# Mutating a minibinder against a DUF29 family protein

Target, a DUF29 family protein from Duganella: MNDLYQSDYYVWAHRQAGLLRAGSFEQLDLEHLAAEVLDLAQQQRNELRWHVNQLLHYFLKSALYPERVSGRWLGKLYRHRRWIRKLVHEMPTMAPLLDGYINTAYAKATERLTAKARLPRSAFPEQLAHTKEHLLEQDFMPWTIISPTSTKPTR

Starting minibinder: MRRELTPDEFDEIFDAMFDLVDAYIRSNGGSLADKEALLRYVEDFFAVDYPDTPVTPEDIKEMFRVVYAYFKSRQ

Backbone model:
Amino acid sequence: MNDLYQSDYYVWAHRQAGLLRAGSFEQLDLEHLAAEVLDLAQQQRNELRWHVNQLLHYFLKSALYPERVSGRWLGKLYRHRRWIRKLVHEMPTMAPLLDGYINTAYAKATERLTAKARLPRSAFPEQLAHTKEHLLEQDFMPWTIISPTSTKPTR
Amino acid sequence: MRRELTPDEFDEIFDAMFDLVDAYIRSNGGSLADKEALLRYVEDFFAVDYPDTPVTPEDIKEMFRVVYAYFKSRQ
């Protein structure tokens, strides 16, 4: 018989749920079910990484241009910090992943901002060092770590 | 579980609060000295103008700390 998992995932999922509820464990597709359960965990890891990437982007942007910070930018800092803390609190085994995600996000954000805004790389610290320890603190303001460029009076 | 605010709701609340604090500063000669008075002003505004939002008074206080810290750091 055809592999329903491959040919019609929607029907497969409903059948597996029905078998679980009925206690018909001998009919379960255990290999695919186990893979699907692990994919839920991977989705959470991807979500954490995405929020870290967004946080670093707005963190560095706000640090470079503190006079251009808006309610919207503050809201993005707040929201991404809130979600990162929530995810790590609910799934504490993911906490060791943060350091690597932060390093990658910092590299991506500095590359994006230097290219888009035509800024020198020297506008950013080489690394985040002690800033990492405070990155998720809601009242830690980004401009305490970076001097704005001196190219304009609008700061 | 409890409904989280949407990104648009966060944006609207922060935009409104940012503008409110900015206007307060202009009206009061740029003073941020009475943080508690400013907080009460902000709390009263959101209680009247955003009565149906899923934000708690504690949420408003936390968001206010962020906005206040911004303006304080710029003074």
């Amino acid at each position: 018989m055809n592999d329903l998992y491959q040919s019609d995932y929607y029907v497969w999922a409903h059948r597996q749920a029905g078998l679980l509820r009925a206690g018909s464990f001998e009919q379960l597709d255990l290999e695919h079910l186990a893979a699907e359960v692990l994919d839920l965990a991977q989705q959470q890891r991807n979500e954490l990484r995405w929020h870290v990437n967004q946080l670093l982007h707005y963190f560095l942007k706000s640090a470079l241009y503190p006079e251009r910070v808006s309610g919207r930018w503050l809201g993005k800092l707040y929201r991404h910090r809130r979600w990162i803390r929530k995810l790590v609190h609910e799934m504490p085994t993911m906490a060791p992943l943060l350091d690597g995600y932060i390093n990658t996000a910092y590299a991506k954000a500095t590359e994006r901002l230097t290219a888009k805004a035509r800024l020198p790389r020297s506008a950013f610290p080489e690394q985040l060092a002690h800033t990492k320890e405070h990155l998720l603190e809601q009242d830690f303001m980004p401009w305490t770590i970076i001097s704005p460029t001196s190219t304009k009076p609008t700061r | 579980m409890r409904r989280e605010l949407t990104p648009d709701e966060f944006d609207e609340i922060f935009d409104a609060m940012f503008d409110l604090v900015d206007a307060y500063i202009r009206s009061n000669g740029g003073s941020l000295a009475d943080k508690e008075a400013l907080l009460r002003y902000v709390e009263d505004f959101f209680a009247v103008d955003y009565p149906d939002t899923p934000v708690t008074p504690e949420d408003i206080k936390e968001m206010f700390r962020v906005v206040y810290a911004y303006f304080k750091s710029r003074q």

The site was largely helical. Target residues G71 and G75, which lack side chains, lay among L74, Y78 and the positively charged R72, K76, R79 and R82, while loop residues and W143 extended the surface. The binder met it mainly with helices 1 and 3.

All structures and binding effects described here were computed, not measured in a laboratory. Each design was made from, and compared with, the current lead, initially the starting minibinder.

## F to S at position 14 and R to Y at position 74

With F to S at position 14 and R to Y at position 74, the modelled interface deteriorated. Binder F14 had covered target G71, L74, G75 and Y78, whereas the small serine only grazed the glycines. Binder Y74 touched target T151 instead of P66. Losing the ring was a plausible cause, though the mutations were not separated.

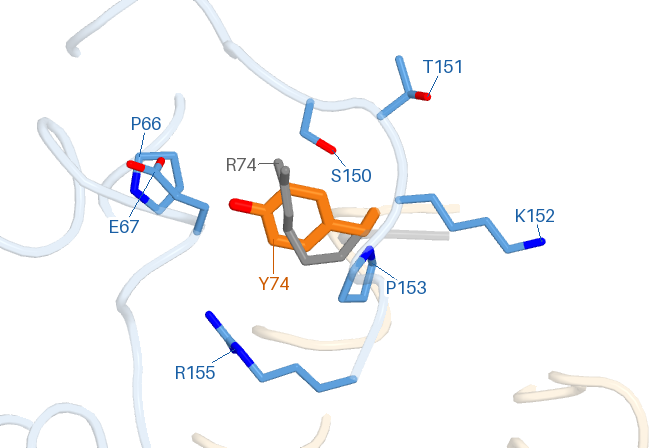
R to Y at position 74 near target P66 and T151, with the old side chain gray, the new one orange and target residues blue. Each close-up shows one of several predicted models, with close polar atoms joined by dashes; the text counts only contacts that most of the models share.

## D to Y at position 11 and F to Y at position 14

Tyrosines replacing D at position 11 and F at position 14 decreased predicted affinity. Binder Y11 lay against target R72, G75, K76 and R79 but could not keep the aspartate's salt bridge to R72. Binder Y14 retained the phenylalanine's contacts. Salt bridges to target R82 also disappeared, so weaker charge pairing may have outweighed the added packing.

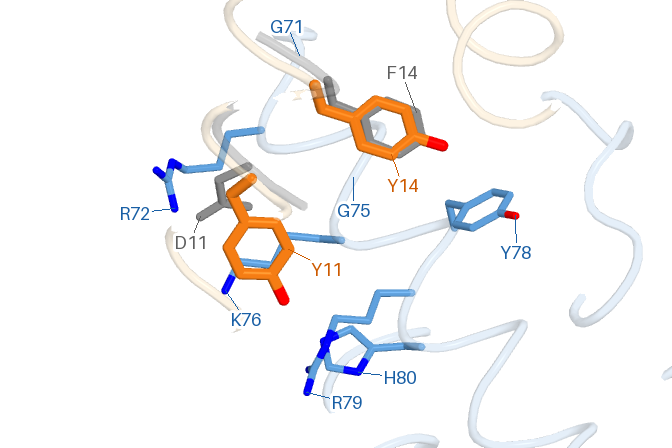
D to Y at position 11 and F to Y at position 14, with target R72, G75, K76 and Y78.

## D to E at position 59 and M to Y at position 63

The design combining D to E at position 59 with M to Y at position 63 ranked about level with the current lead, which was kept. Binder E59 lost the aspartate's salt bridge to target R82, while Y63 packed against target Y78 as methionine had. Either both mutations mattered little or their effects cancelled.

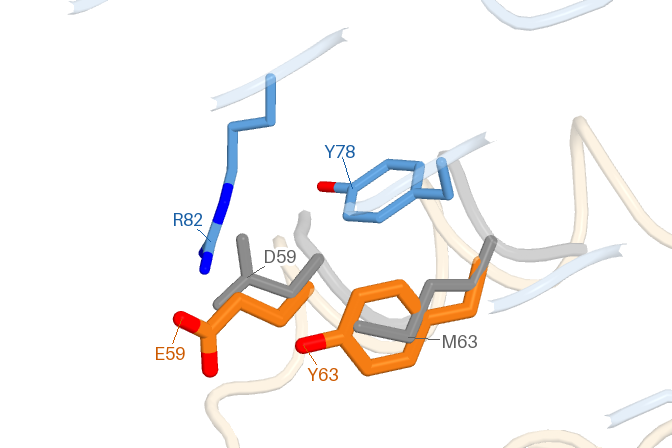
D to E at position 59 and M to Y at position 63, with target Y78 and R82.

## F to R at position 14

Changing F to R at position 14 was predicted to be very harmful, and the binder could no longer be placed reliably. The phenylalanine had lain flat over target G71 and G75, beside L74 and Y78. Arginine probably suited this patch poorly, bringing a positive charge onto a nonpolar surface already flanked by positive residues.

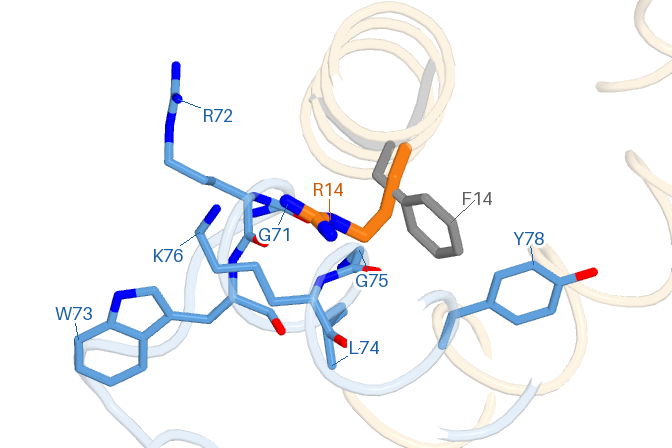
F to R at position 14, laid onto the earlier design's pose, with target G71, L74, G75 and Y78.

## F to L at position 18 and S to M at position 73

The model ranked F to L at position 18 with S to M at position 73 worse. Binder L18 kept the phenylalanine's contacts with target S70 and L74 but not V69 or G71. Binder M73 still touched target W143, without serine's hydrogen bond. Either loss could have contributed.

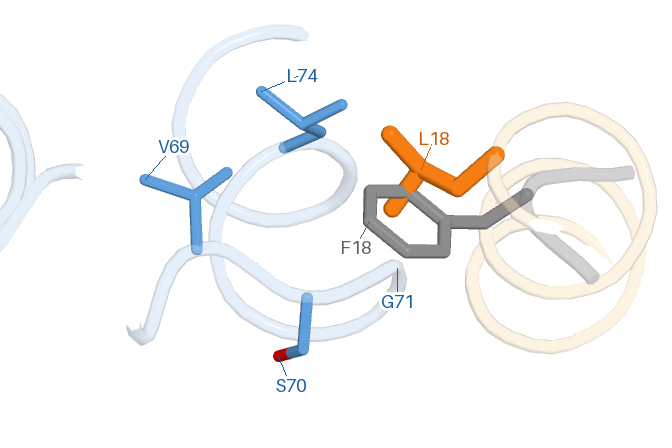
F to L at position 18, with target V69, S70, G71 and L74.

## D to E at position 11

Mutating D to E at position 11 was predicted to be harmless, but was not adopted. The longer acid kept the salt bridge to target R72 and added one to K76. Meanwhile binder D15 lost its hydrogen bond to the target R72 backbone and binder V66 left target L74, perhaps offsetting the gain.

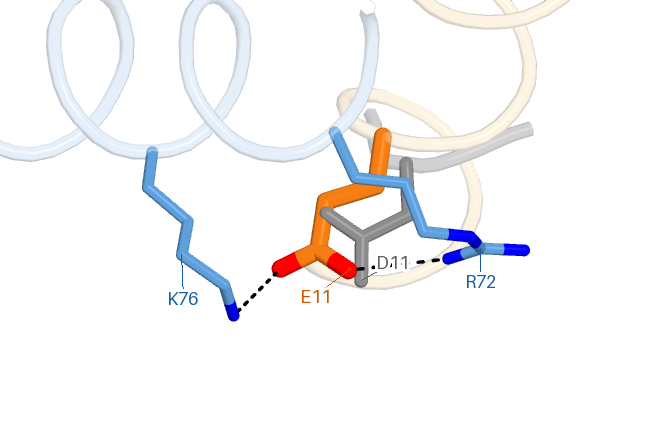
D to E at position 11, with target R72 and K76.

## F to W at position 18

Predicted affinity held steady with F to W at position 18, and the current lead stayed. Tryptophan preserved the packing on target S70, G71 and L74 but lost V69. The position apparently had room for a larger ring without rewarding it.

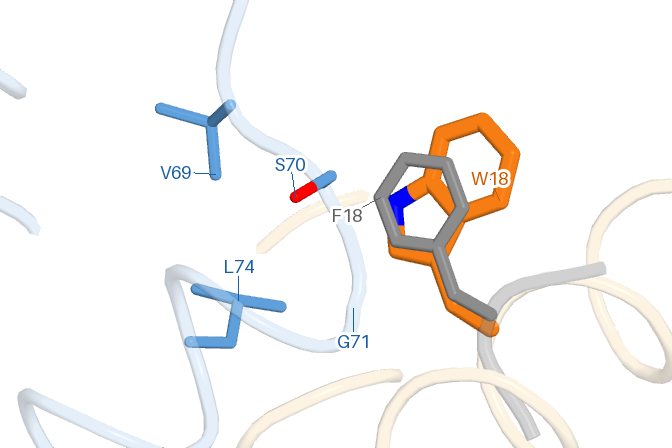
F to W at position 18, with target V69, S70, G71 and L74.

## M to F at position 63

The modelled interface improved with M to F at position 63, and this design became the current lead. Both side chains packed against target Y78, but a rigid aromatic ring may have fitted it better than flexible methionine. Binder D11 also gained salt bridges to target K76 and R79, while binder D59 lost its bridge to R82. The earlier tyrosine had brought no gain, possibly because of its hydroxyl or the accompanying mutation.

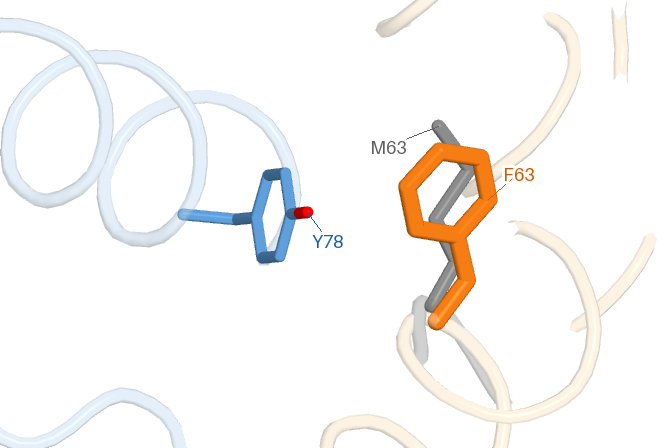
M to F at position 63, with target Y78.

## D to Y at position 15 and Y to M at position 70

Predicted affinity decreased sharply with D to Y at position 15 and Y to M at position 70. Binder D15 had held target R72 through a salt bridge and a backbone hydrogen bond; tyrosine hardly reached it. Binder M70 kept contact with target L74, M141 and W143 but lost V69 and the hydrogen bond to the P66 backbone. Both helices gave up interactions, so neither mutation could be singled out.

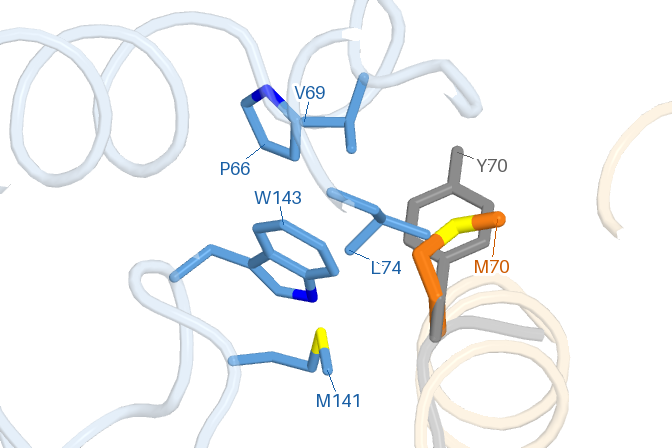
Y to M at position 70, with target P66, V69, L74, M141 and W143.

## F to N at position 63

A design carrying F to N at position 63 ranked far worse. Where phenylalanine had packed against target Y78, the short, polar asparagine made only glancing contact, and binder E4 lost its salt bridge to target R82. Together with the earlier variants, this suggested that Y78 needed a sizeable hydrophobic partner here.

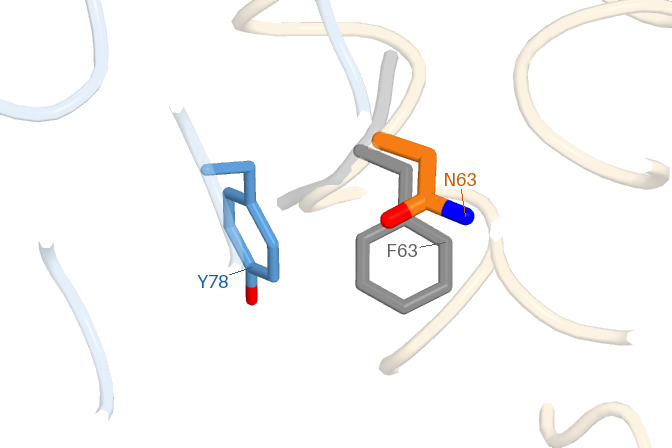
F to N at position 63, with target Y78.

## F to M at position 10 and R to H at position 74

F to M at position 10 together with R to H at position 74 was predicted to be harmless, leaving the current lead in place. Binder M10 packed on target Y78 and R79 like phenylalanine, suggesting that nonpolar bulk could suffice. Binder H74 kept target W143 but lost P66. Binder Y70's hydrogen bond to the P66 backbone also vanished at no evident cost.

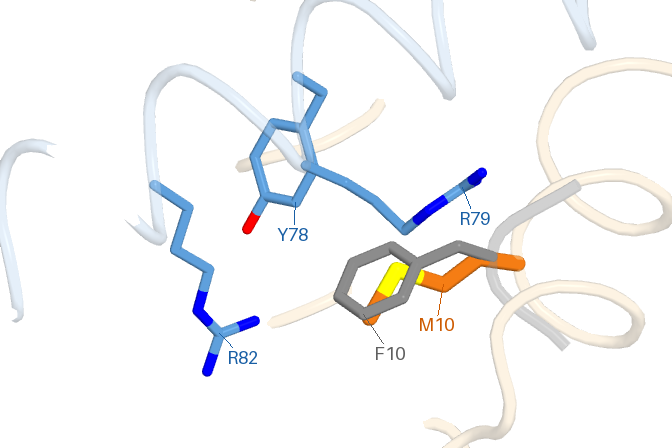
F to M at position 10, with target Y78, R79 and R82.

## P to L at position 7 and Y to I at position 70

Pairing P to L at position 7 with Y to I at position 70 made the modelled interface deteriorate severely, leaving no dependable binding geometry. Binder P7 had rested on target R79, and Y70 had spanned target V69, L74, M141 and W143. The shorter, branched isoleucine may have failed to fill that space, although leucine's part remained unknown.

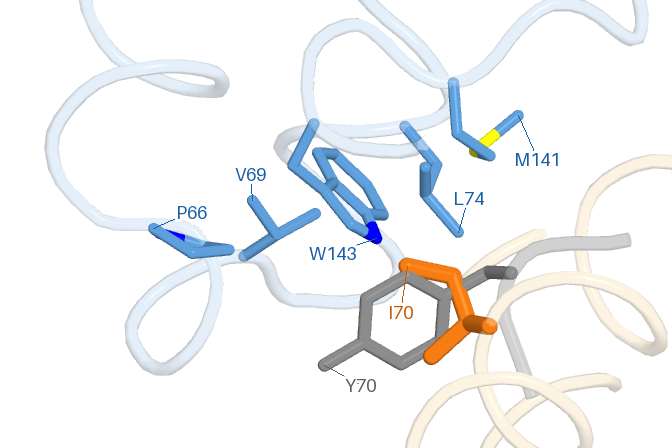
Y to I at position 70, with target P66, V69, L74, M141 and W143.

## P to A at position 7 and M to I at position 17

Predicted affinity increased with P to A at position 7 and M to I at position 17, and both were carried forward. Binder A7 touched target R79 as proline had, while position 17 made no lasting target contact before or after. Binder M1 and E4 gained packing on target R82 and W83, respectively. A subtle adjustment of helix 1 was possible, but the contacts did not show which mutation helped.

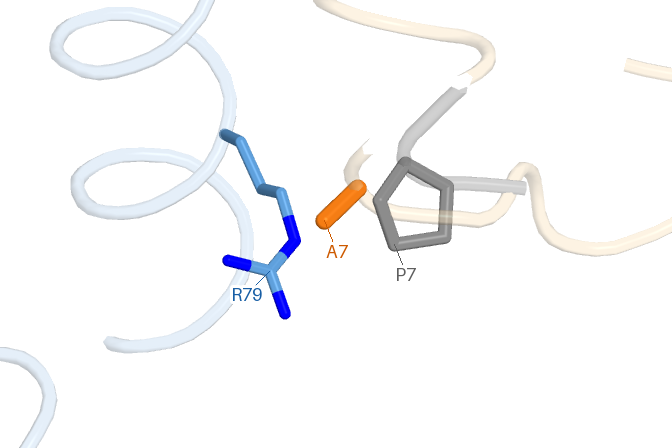
P to A at position 7, with target R79.

## D to E at positions 11 and 15

Lengthening D to E at both positions 11 and 15 was predicted to be helpful and gave a new current lead. Binder E11 kept the salt bridges to target R72 and K76 and added packing on K76. Binder E15 still paired with R72 but gave up aspartate's backbone hydrogen bonds. Binder E4 also gained a bridge to target K86, and F10 reached target R82.

The longer acids may have let the helix settle more favorably. E11 alone had been neutral in an earlier background, and E15 was never tested alone.

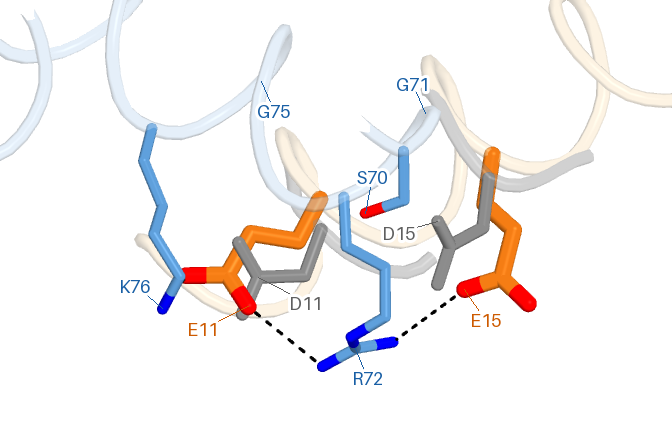
D to E at positions 11 and 15, with target G71, R72 and K76.

## E to K at position 11 and F to Q at position 14

With E to K at position 11 and F to Q at position 14, the design ranked far worse and had no trustworthy placement on the target. Lysine replaced the acid that had bridged target R72 and K76, and polar glutamine replaced the ring against L74, G75 and Y78. Charge pairing and hydrophobic packing were probably disrupted together.

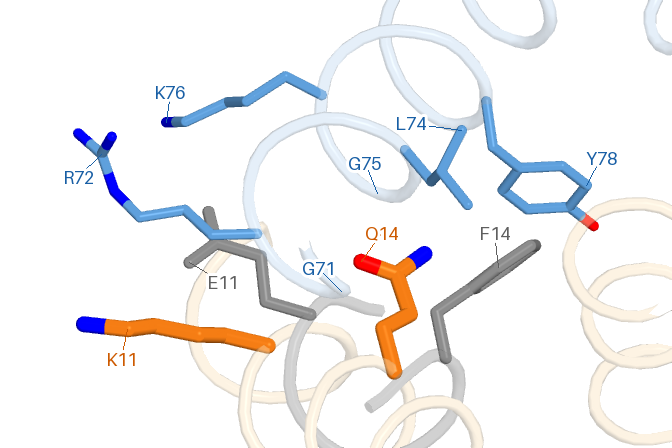
E to K at position 11 and F to Q at position 14, with target R72, L74, G75, K76 and Y78.

## E to K at position 11

On its own, E to K at position 11 decreased predicted affinity. Binder K11 still touched target R72, but the bridges to R72 and K76 were gone, as was binder E15's bridge to R72. Like charges presumably repelled each other. The milder outcome implied that Q14 had added substantially to the preceding design's decline.

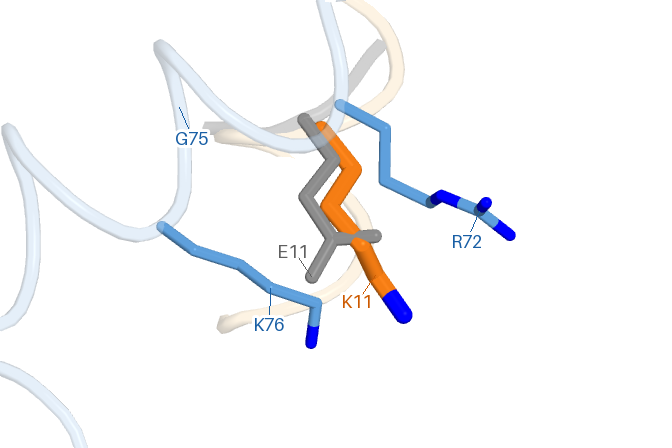
E to K at position 11, with target R72, G75 and K76.

## F to T at position 10 and E to D at position 11

The combination of F to T at position 10 and E to D at position 11 was predicted to be harmful. Binder T10 kept target R79 but lost Y78 and R82. Binder D11 bridged target K76 and R79 instead of R72 and K76, and binder M1 and E4 lost contacts with R82 and W83. Since aspartate had served in earlier leads, the small threonine was the likelier cause, though it was not isolated.

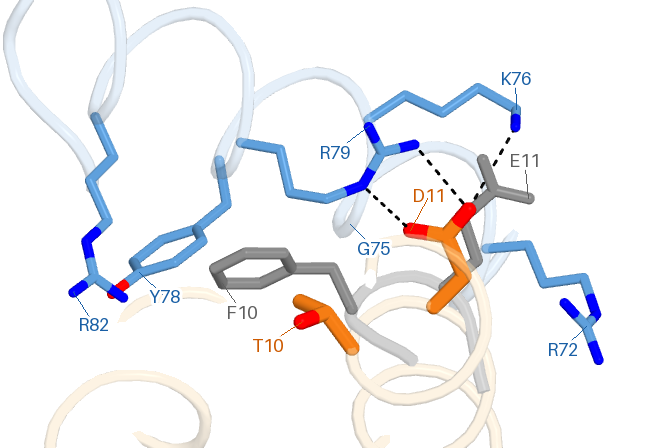
F to T at position 10 and E to D at position 11, with target R72, K76, Y78, R79 and R82.

## The final design and the target's preferences

The best design overall carried P to A at position 7, D to E at positions 11 and 15, M to I at position 17 and M to F at position 63. It ranked far better than the starting minibinder, and its interface was predicted with confidence.

Final sequence: MRRELTADEFEEIFEAIFDLVDAYIRSNGGSLADKEALLRYVEDFFAVDYPDTPVTPEDIKEFFRVVYAYFKSRQ

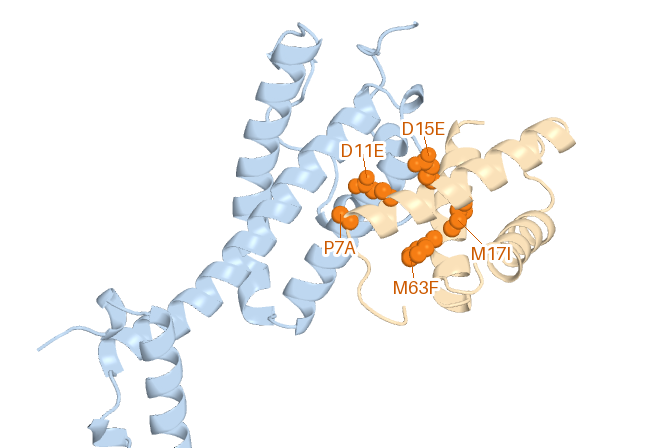
The final complex, with the target pale blue, the binder pale orange and side chains that differ from the start as orange spheres.

The predictions favored a hydrophobic center around target L74, G75 and Y78. Phenylalanine was the preferred residue at binder positions 14 and 63, where single mutations gave the clearest evidence. Position 10 appeared to need nonpolar bulk, F or M, and position 18 accepted F or W. Tyrosine at position 70, reaching toward target M141 and W143, seemed worth keeping, though it was only replaced alongside other mutations.

Beside this center, the predictions favored acids facing the target's positive residues: glutamates at binder positions 11 and 15 for R72 and K76, with E4 pairing with R82 and K86. They argued against positive charge at positions 11 and 14, small or polar replacements for the central rings, and, less certainly, trading the acids at 11 and 15 for aromatic bulk.